The target is a GGDEF domain-containing protein from Streptomyces.

Target sequence: MNEIMLTAAIPAVGWALHASLLARKLRAERHDPLTGLWTRRPWMHRTERLIRQGRITHVLLLDLDGFKPVNDDFSHKAGDAVLTAEGARLDDFVTQNGGPRSVCARLGGDEFVAAISVQDLKAFTDGLAHELAQPVPWPGGPLKVTASIGAVRVAEVQQPSASTVLEAADAAMYAIKKSRGRSGRRAHRRTASPTATTANAISPAQEARASV

Starting minibinder sequence: MPDEPRLKVKIINPDATLEELAELLLEKLRELAEEGPLTLTLSRDPDGVFNITAKAPDIGFSAELKIEDDDLDEIARRVANRVERNFRRAAAR

Co-folded model of the target and the binder:
Amino acid sequence: MNEIMLTAAIPAVGWALHASLLARKLRAERHDPLTGLWTRRPWMHRTERLIRQGRITHVLLLDLDGFKPVNDDFSHKAGDAVLTAEGARLDDFVTQNGGPRSVCARLGGDEFVAAISVQDLKAFTDGLAHELAQPVPWPGGPLKVTASIGAVRVAEVQQPSASTVLEAADAAMYAIKKSRGRSGRRAHRRTASPTATTANAISPAQEARASV
Amino acid sequence: MPDEPRLKVKIINPDATLEELAELLLEKLRELAEEGPLTLTLSRDPDGVFNITAKAPDIGFSAELKIEDDDLDEIARRVANRVERNFRRAAAR
């Protein structure tokens, strides 16, 4: 057995190595190197499939309020630390609370997306906003950002696809920013209030499971 | 202390898919297990959802994850990243 497996495995090792190198290259193109989240393309493809299968209920689009000042007032490395921390928080929260088929991605810059299955959108978005608002550790003092979250129920979108649902989420975010627009003179695009005007809903069950 | 395996993966109702996932998790979590003993329990619901429980009793760490994906490498990556983050958070307390 051992000698036969070793001899017989030499050609298989060559194919396994080739497949492994190819898989690593494809995986590197599918994940954002800073946050480890998916990039736009694999997320769009998966979300399209999930929508067709009726496996998700909502799509969220997120922007980080105050991200540009972190880059400008501190450094590129501070901005990278914020993105890394917020990406990890998004991944943790979505994986724990967004259903087993949930996926999230970084689209670029300070924009993120998630496809989720939840019964209570307000509870989800309030909890997520709370997690993303936690200070980010940094030398010289914690960095602070918040997230604006545009959300849409897939069932409410006419002819839903990954792109039309994402457009609806973007429109929802834009509409919230416009409706509060007495102080929103386009020069300040980072507002804290997403469309899903929801409150206080960090899941108690998630906290219990994360605790020891 | 005995030199027992620091990383154990238990499979409930084993099949080839769960065994492949276990091998991927063993590889991805090998270095974390050097920081302390870690046990994972894997199972799969009839509807295809993977259930992963991770426990490290020495530091009071326990986590449960439910995830479904056709790509086992992606499941293993997401599980390992989340376990690693939460294990280290618990160890730092």

Every structure and change in binding described here is computed, not measured.

## Positions 64 and 85

Are Glu64 to Phe and Arg85 to His in the binder a gain, a loss or a wash? A predicted loss, so the starting design remains the parent, the best so far. Arg85 forms salt bridges with the target's Asp91 and Asp92, whereas the shorter, mostly neutral histidine only rests against Asp92. Position 64 grazes the target's Gln96 either way, making the lost charge pairing the likelier cause.

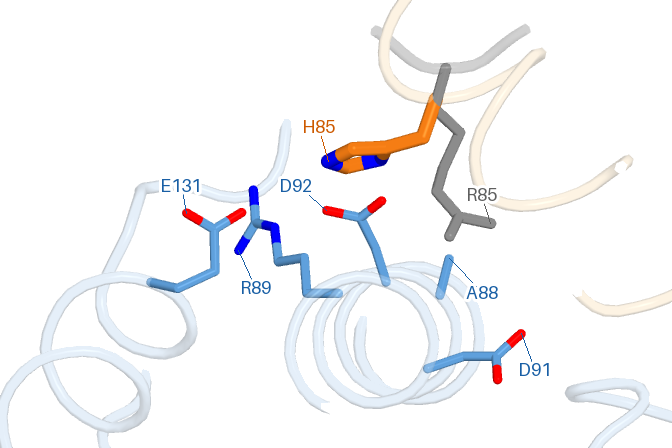
Arg85 to His near the target's Ala88, Asp91 and Asp92, with the old side chain gray, the new one orange and target residues blue. Each close-up shows one of several predicted models, with close polar atoms joined by dashes; a bond that most other predictions lack is treated as absent in the text.

## Positions 67 and 73

After Ile67 to Val and Asp73 to Thr, does the binder bind more or less avidly? Far less avidly, the prediction says. Threonine lies against the target's Arg27, which aspartate only brushes, and position 67 still skims the target's Pro100. The binder shifts, but these small contact changes do not explain the drop.

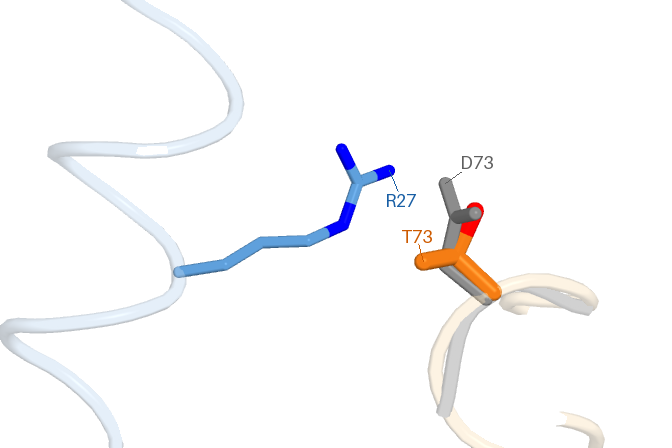
Asp73 to Thr beside the target's Arg27.

## Positions 64, 77 and 85

Could Glu64 to Ser, Arg77 to His and Arg85 to Val give a tighter hold? No, the modelled hold is much looser. Valine still meets the target's Ala88 but cannot pair with its Asp91 and Asp92. His77 stays against the target's His31 without arginine's hydrogen bond to it, position 64 remains marginal, and the binder moves. Losing Arg85's charge again looks costly.

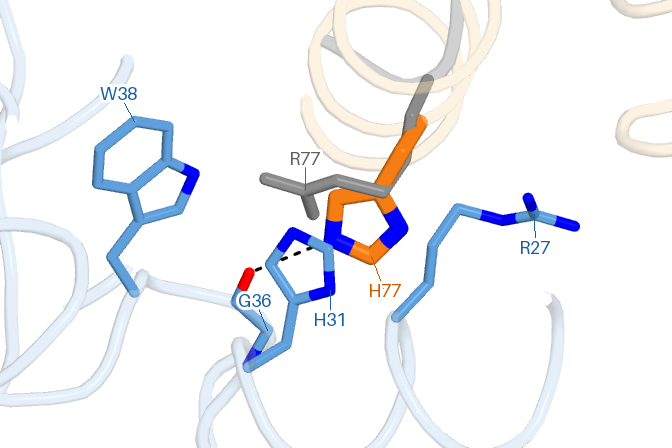
Arg77 to His among the target's Arg27, His31, Gly36 and Trp38.

## Positions 28 and 69

How do Lys28 to Arg and Asp69 to Gln add up: gain, loss or wash? A computed loss. Position 28 has no steady contact in either form. Gln69 trades a salt bridge with the target's Arg46 for hydrogen bonds to that arginine and the target's Ser102 backbone. The binder repositions and its Arg77 leaves the target's His31 and Gly36, which may outweigh the new contacts.

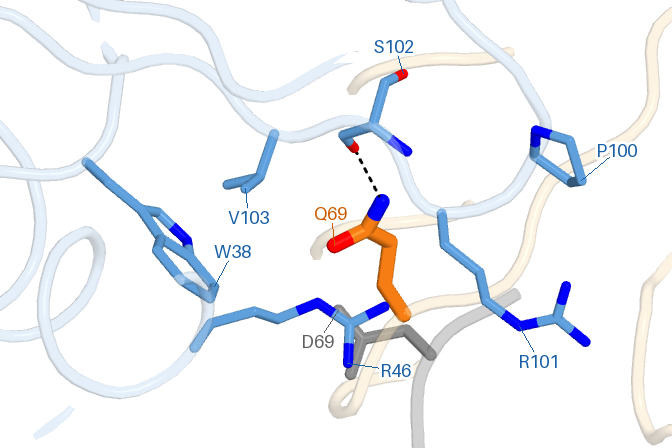
Asp69 to Gln near the target's Arg46 and Ser102.

## Positions 49, 77 and 78

Does binding grow more or less avid with Val49 to Ile, Arg77 to Ile and Arg78 to Tyr? Much less avid, by prediction, with no reliable bound arrangement. In the parent, Val49 sits on the target's Pro100, Arg77 hydrogen-bonds to its His31 and Gly36, and Arg78 to its Thr95 and Ser102. Removing both long hydrogen-bond donors may be too much.

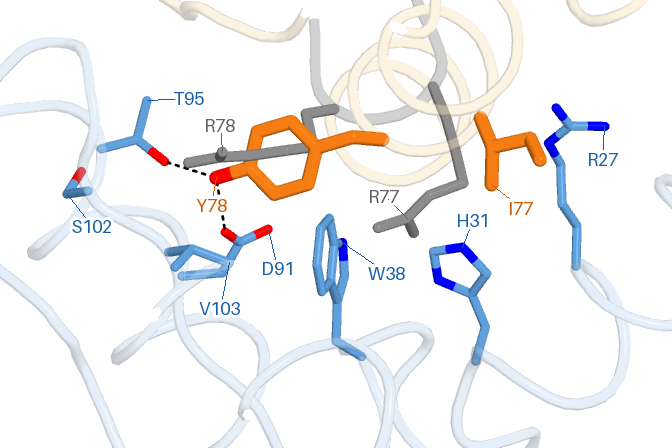
Arg78 to Tyr and Arg77 to Ile, with the target's His31, Trp38, Thr95 and Ser102.

## Positions 73, 74 and 93

Might Asp73 to Glu, Glu74 to Ile and Arg93 to Ser tighten the grip? No, the expected grip is far looser, and the binder cannot be placed with confidence. The parent's Glu74 hydrogen-bonds to the target's His31 and Trp38, which isoleucine's side chain cannot do. Asp73 and Arg93 make little or no contact, so suspicion falls on position 74.

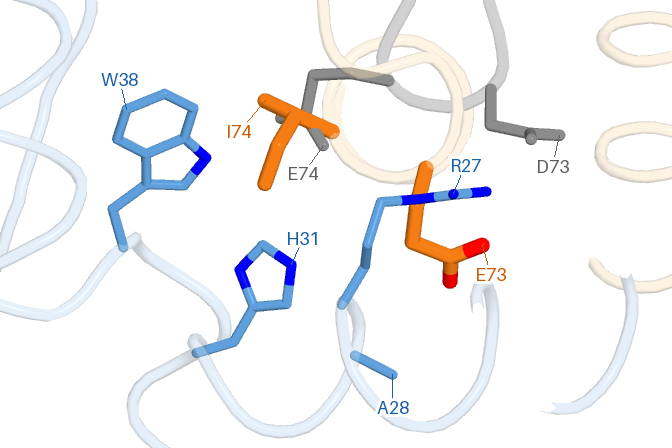
Glu74 to Ile and Asp73 to Glu near the target's Arg27, His31 and Trp38.

## Positions 61, 66 and 67

Gain, loss or wash for Phe61 to His, Lys66 to Arg and Ile67 to Val? A large predicted loss. Position 61 stays off the target, while 66 and 67 still only graze it around Pro100. The contacts offer no explanation, though both designs containing Val67 fare badly.

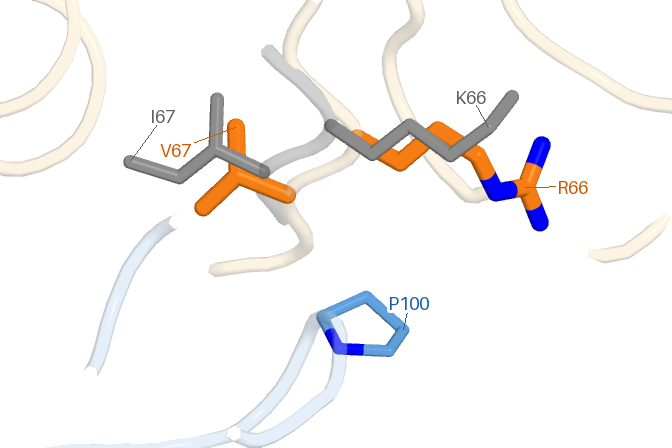
Lys66 to Arg and Ile67 to Val beside the target's Pro100.

## Positions 24 and 82

With Leu24 to Ala and Arg82 to Gln, is the target bound more or less avidly? More avidly, the calculation suggests, and this design becomes the parent. Arg82 has a salt bridge with the target's Asp92 and a hydrogen bond to its Gln96. Glutamine gives these up, nestling against Asp92 and the target's Thr95 and hydrogen-bonding to the latter. The binder's Ile67 also reaches Thr95, and its Glu64 gains a backbone hydrogen bond with Gln96. A shorter side chain may let these surfaces meet, although Ala24, with no steady target contact, could contribute indirectly.

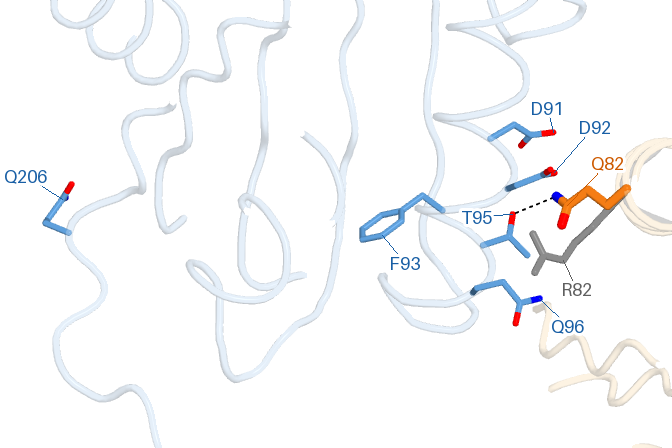
Arg82 to Gln among the target's Asp91, Asp92, Thr95 and Gln96.

## Positions 70 and 71

Could Asp70 to Glu and Asp71 to Tyr strengthen the hold? No, it is predicted to be far weaker, with no dependable placement. In the new parent, these loop aspartates pair with the target's Arg49 and Arg30, respectively. Glutamate keeps the charge but changes its reach, and tyrosine removes it, so either could upset the pairing.

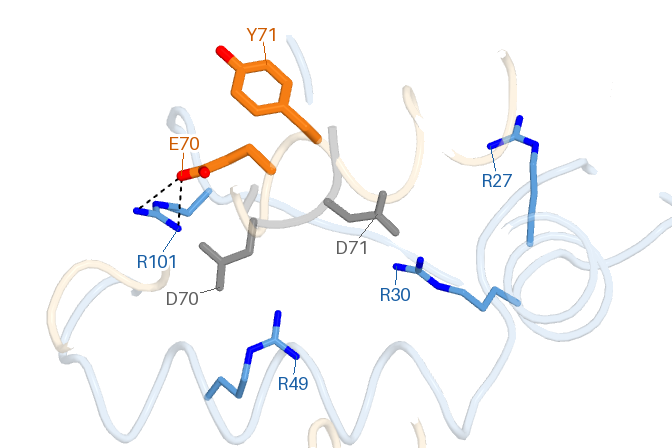
Asp70 to Glu and Asp71 to Tyr near the target's Arg30 and Arg49.

## Positions 68, 70 and 78

Do Glu68 to Thr, Asp70 to Ala and Arg78 to Val bring a gain, a loss or a wash? A heavy modelled loss, leaving the complex uncertain. The parent's Glu68 lies against the target's Arg101 and bonds backbone to backbone with its Pro100. Alanine cannot replace Asp70's salt bridge, nor valine Arg78's hydrogen bonds, so several losses probably compound.

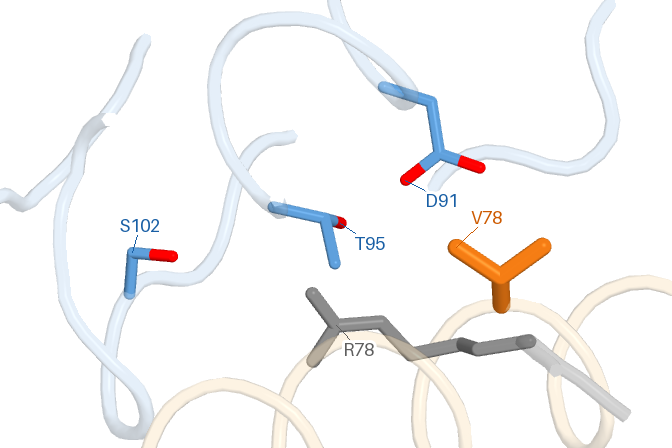
Arg78 to Val, laid onto the parent's pose, with the target's Asp91, Thr95 and Ser102.

## Positions 47, 66 and 78

After Asp47 to Val, Lys66 to Leu and Arg78 to Gln, is binding more or less avid? Far less avid in the prediction, which finds no convincing fit. Asp47 and Lys66 are peripheral in the parent, whereas Arg78 reaches the target's Thr95 and Ser102. Glutamine can donate hydrogen bonds too, but may be too short to make these.

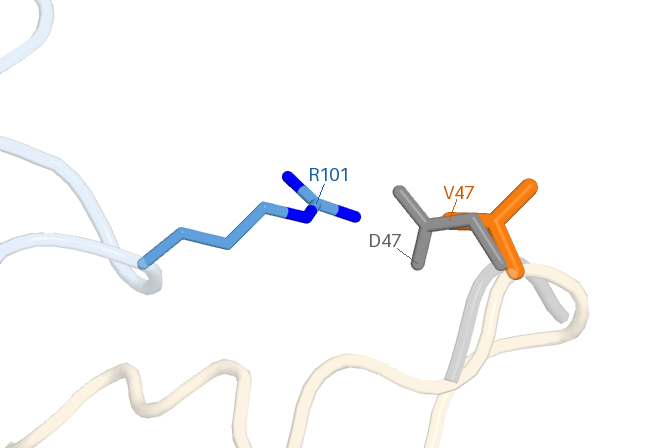
Asp47 to Val, laid onto the parent's pose, beside the target's Arg101.

## Positions 66 and 86

Would Lys66 to Asp and Asn86 to Tyr secure a firmer hold? No, the computed hold is much slacker. Tyrosine presses on the target's Asp92, which asparagine hardly meets, and position 66 stays peripheral. The binder shifts and its Ile67 leaves the target's Thr95. Either the added bulk or the reversed charge might displace it.

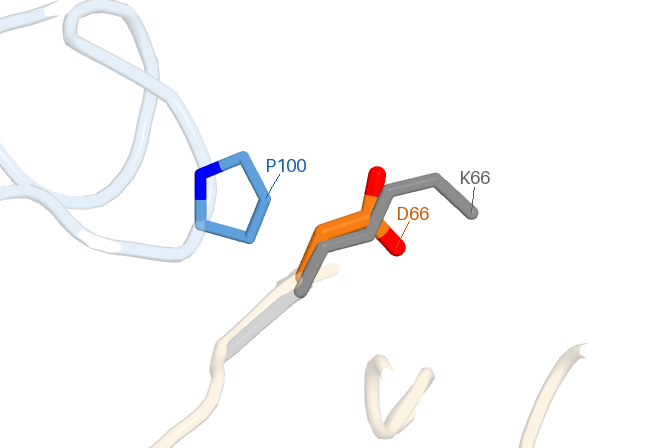
Lys66 to Asp beside the target's Pro100.

## Positions 74 and 86

Are Glu74 to Lys and Asn86 to Phe a gain, a loss or a wash? A large predicted loss, with no trustworthy bound position. Lysine cannot accept hydrogen bonds as Glu74 can at the target's His31 and Trp38, and it brings positive charge near the target's Arg30. A second bulky ring replacing the lightly engaged Asn86 may also hurt.

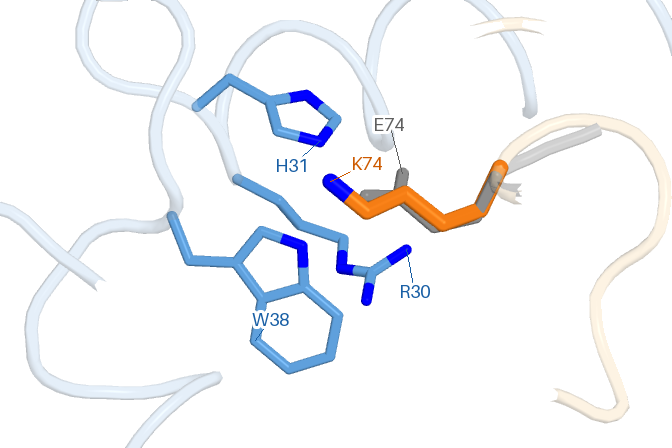
Glu74 to Lys, laid onto the parent's pose, near the target's Arg30, His31 and Trp38.

## Positions 72, 75 and 77

Do Leu72 to Pro, Ile75 to Val and Arg77 to Tyr make binding more or less avid? More avid, as modelled, and all three carry forward into the new parent. Arg77 by now only leans on the target's His31. Tyrosine covers both His31 and the target's Gly36, hydrogen-bonding to the glycine's backbone. The binder resettles, adding salt bridges from its Asp47 and Glu74 to the target's Arg101 and Arg30. The broad ring plausibly fits well, but positions 72 and 75, though off the target, may help by adjusting the binder's helix.

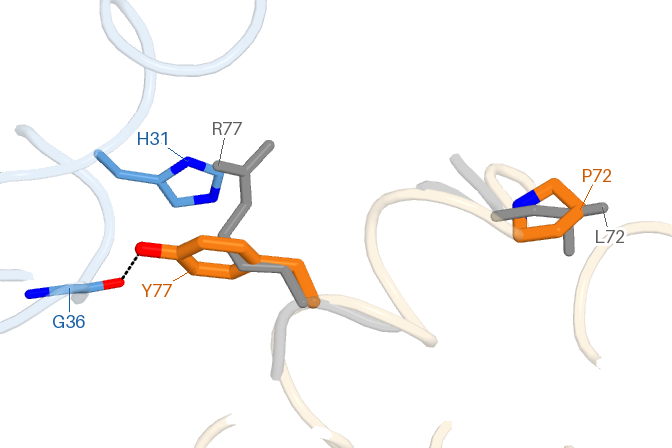
Arg77 to Tyr and Leu72 to Pro near the target's His31 and Gly36, with the old binder laid onto the new pose.

## Positions 22 and 62

Could Ala22 to Gly and Ser62 to Thr tighten the hold? No, the predicted hold stays similar, and the parent stands. Position 22 only skims the target's Leu6 either way, and position 62 has no steady contact. The binder's Tyr77 additionally meets the target's Arg27, without evident benefit.

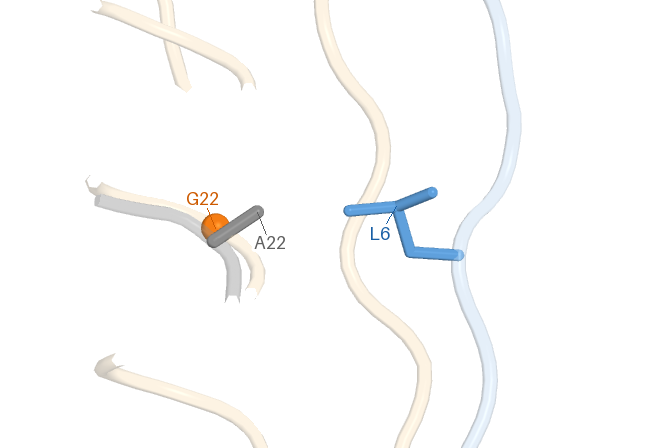
Ala22 to Gly beside the target's Leu6.

## Positions 3, 63 and 73

Gain, loss or wash for Asp3 to Gly, Ala63 to Leu and Asp73 to Ala? A computed wash, so the parent is kept. Asp73's salt bridge with the target's Arg27, present in this parent, gives way to simple packing. Leu63 brushes the target's Gln96, and position 3 stays clear. The binder shifts, gaining a hydrogen bond from its Gln82 but losing contacts from its Glu64 and Leu65. The salt bridge seems dispensable in this combination.

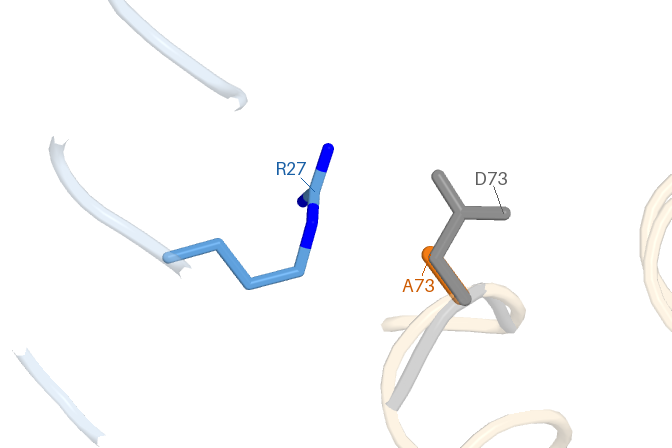
Asp73 to Ala beside the target's Arg27, with the old binder laid onto the new pose.

## What does this target want from a binder?

The best design overall carries Leu24 to Ala, Leu72 to Pro, Ile75 to Val, Arg77 to Tyr and Arg82 to Gln, and is predicted to bind better than the start.

Final sequence: MPDEPRLKVKIINPDATLEELAEALLEKLRELAEEGPLTLTLSRDPDGVFNITAKAPDIGFSAELKIEDDDPDEVAYRVANQVERNFRRAAAR

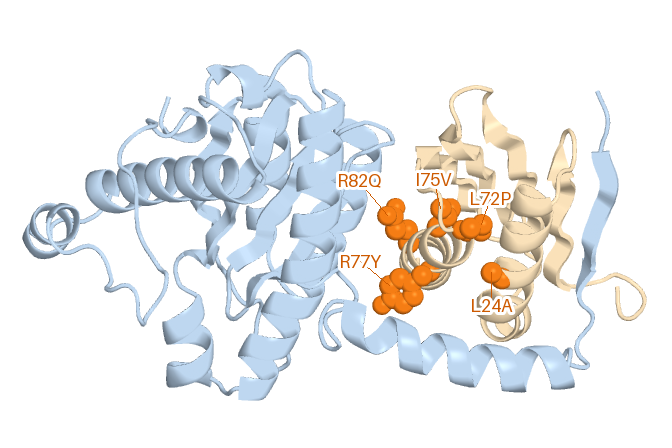
The whole final complex, with the target pale blue, the binder pale orange and side chains that differ from the start as orange spheres.

The predictions favor a binder helix with Glu74 facing the target's Arg30, His31 and Trp38, and with Arg78 and Arg85 pairing with the target's acidic patch, Arg78 at Asp91 and Arg85 at both Asp91 and Asp92. Alongside these, they favor tyrosine at 77 against the target's His31 and Gly36, and a shorter, neutral polar side chain at 82 against its Thr95.

They also favor an acidic loop, with the binder's Glu68, Asp69 and Asp70 meeting the target's Arg101, Arg46 and Arg49. The binder's Val9, Ile11 and Asn13 pair with the target's N-terminal backbone in the final model, but remain untested.

The predictions weigh against replacing the binder's Glu74, Arg78 or Arg85, stripping charge from the loop, changing Lys66, shortening Ile67 or putting a large ring at 86. Every design combines substitutions, so each preference for a single position is an inference.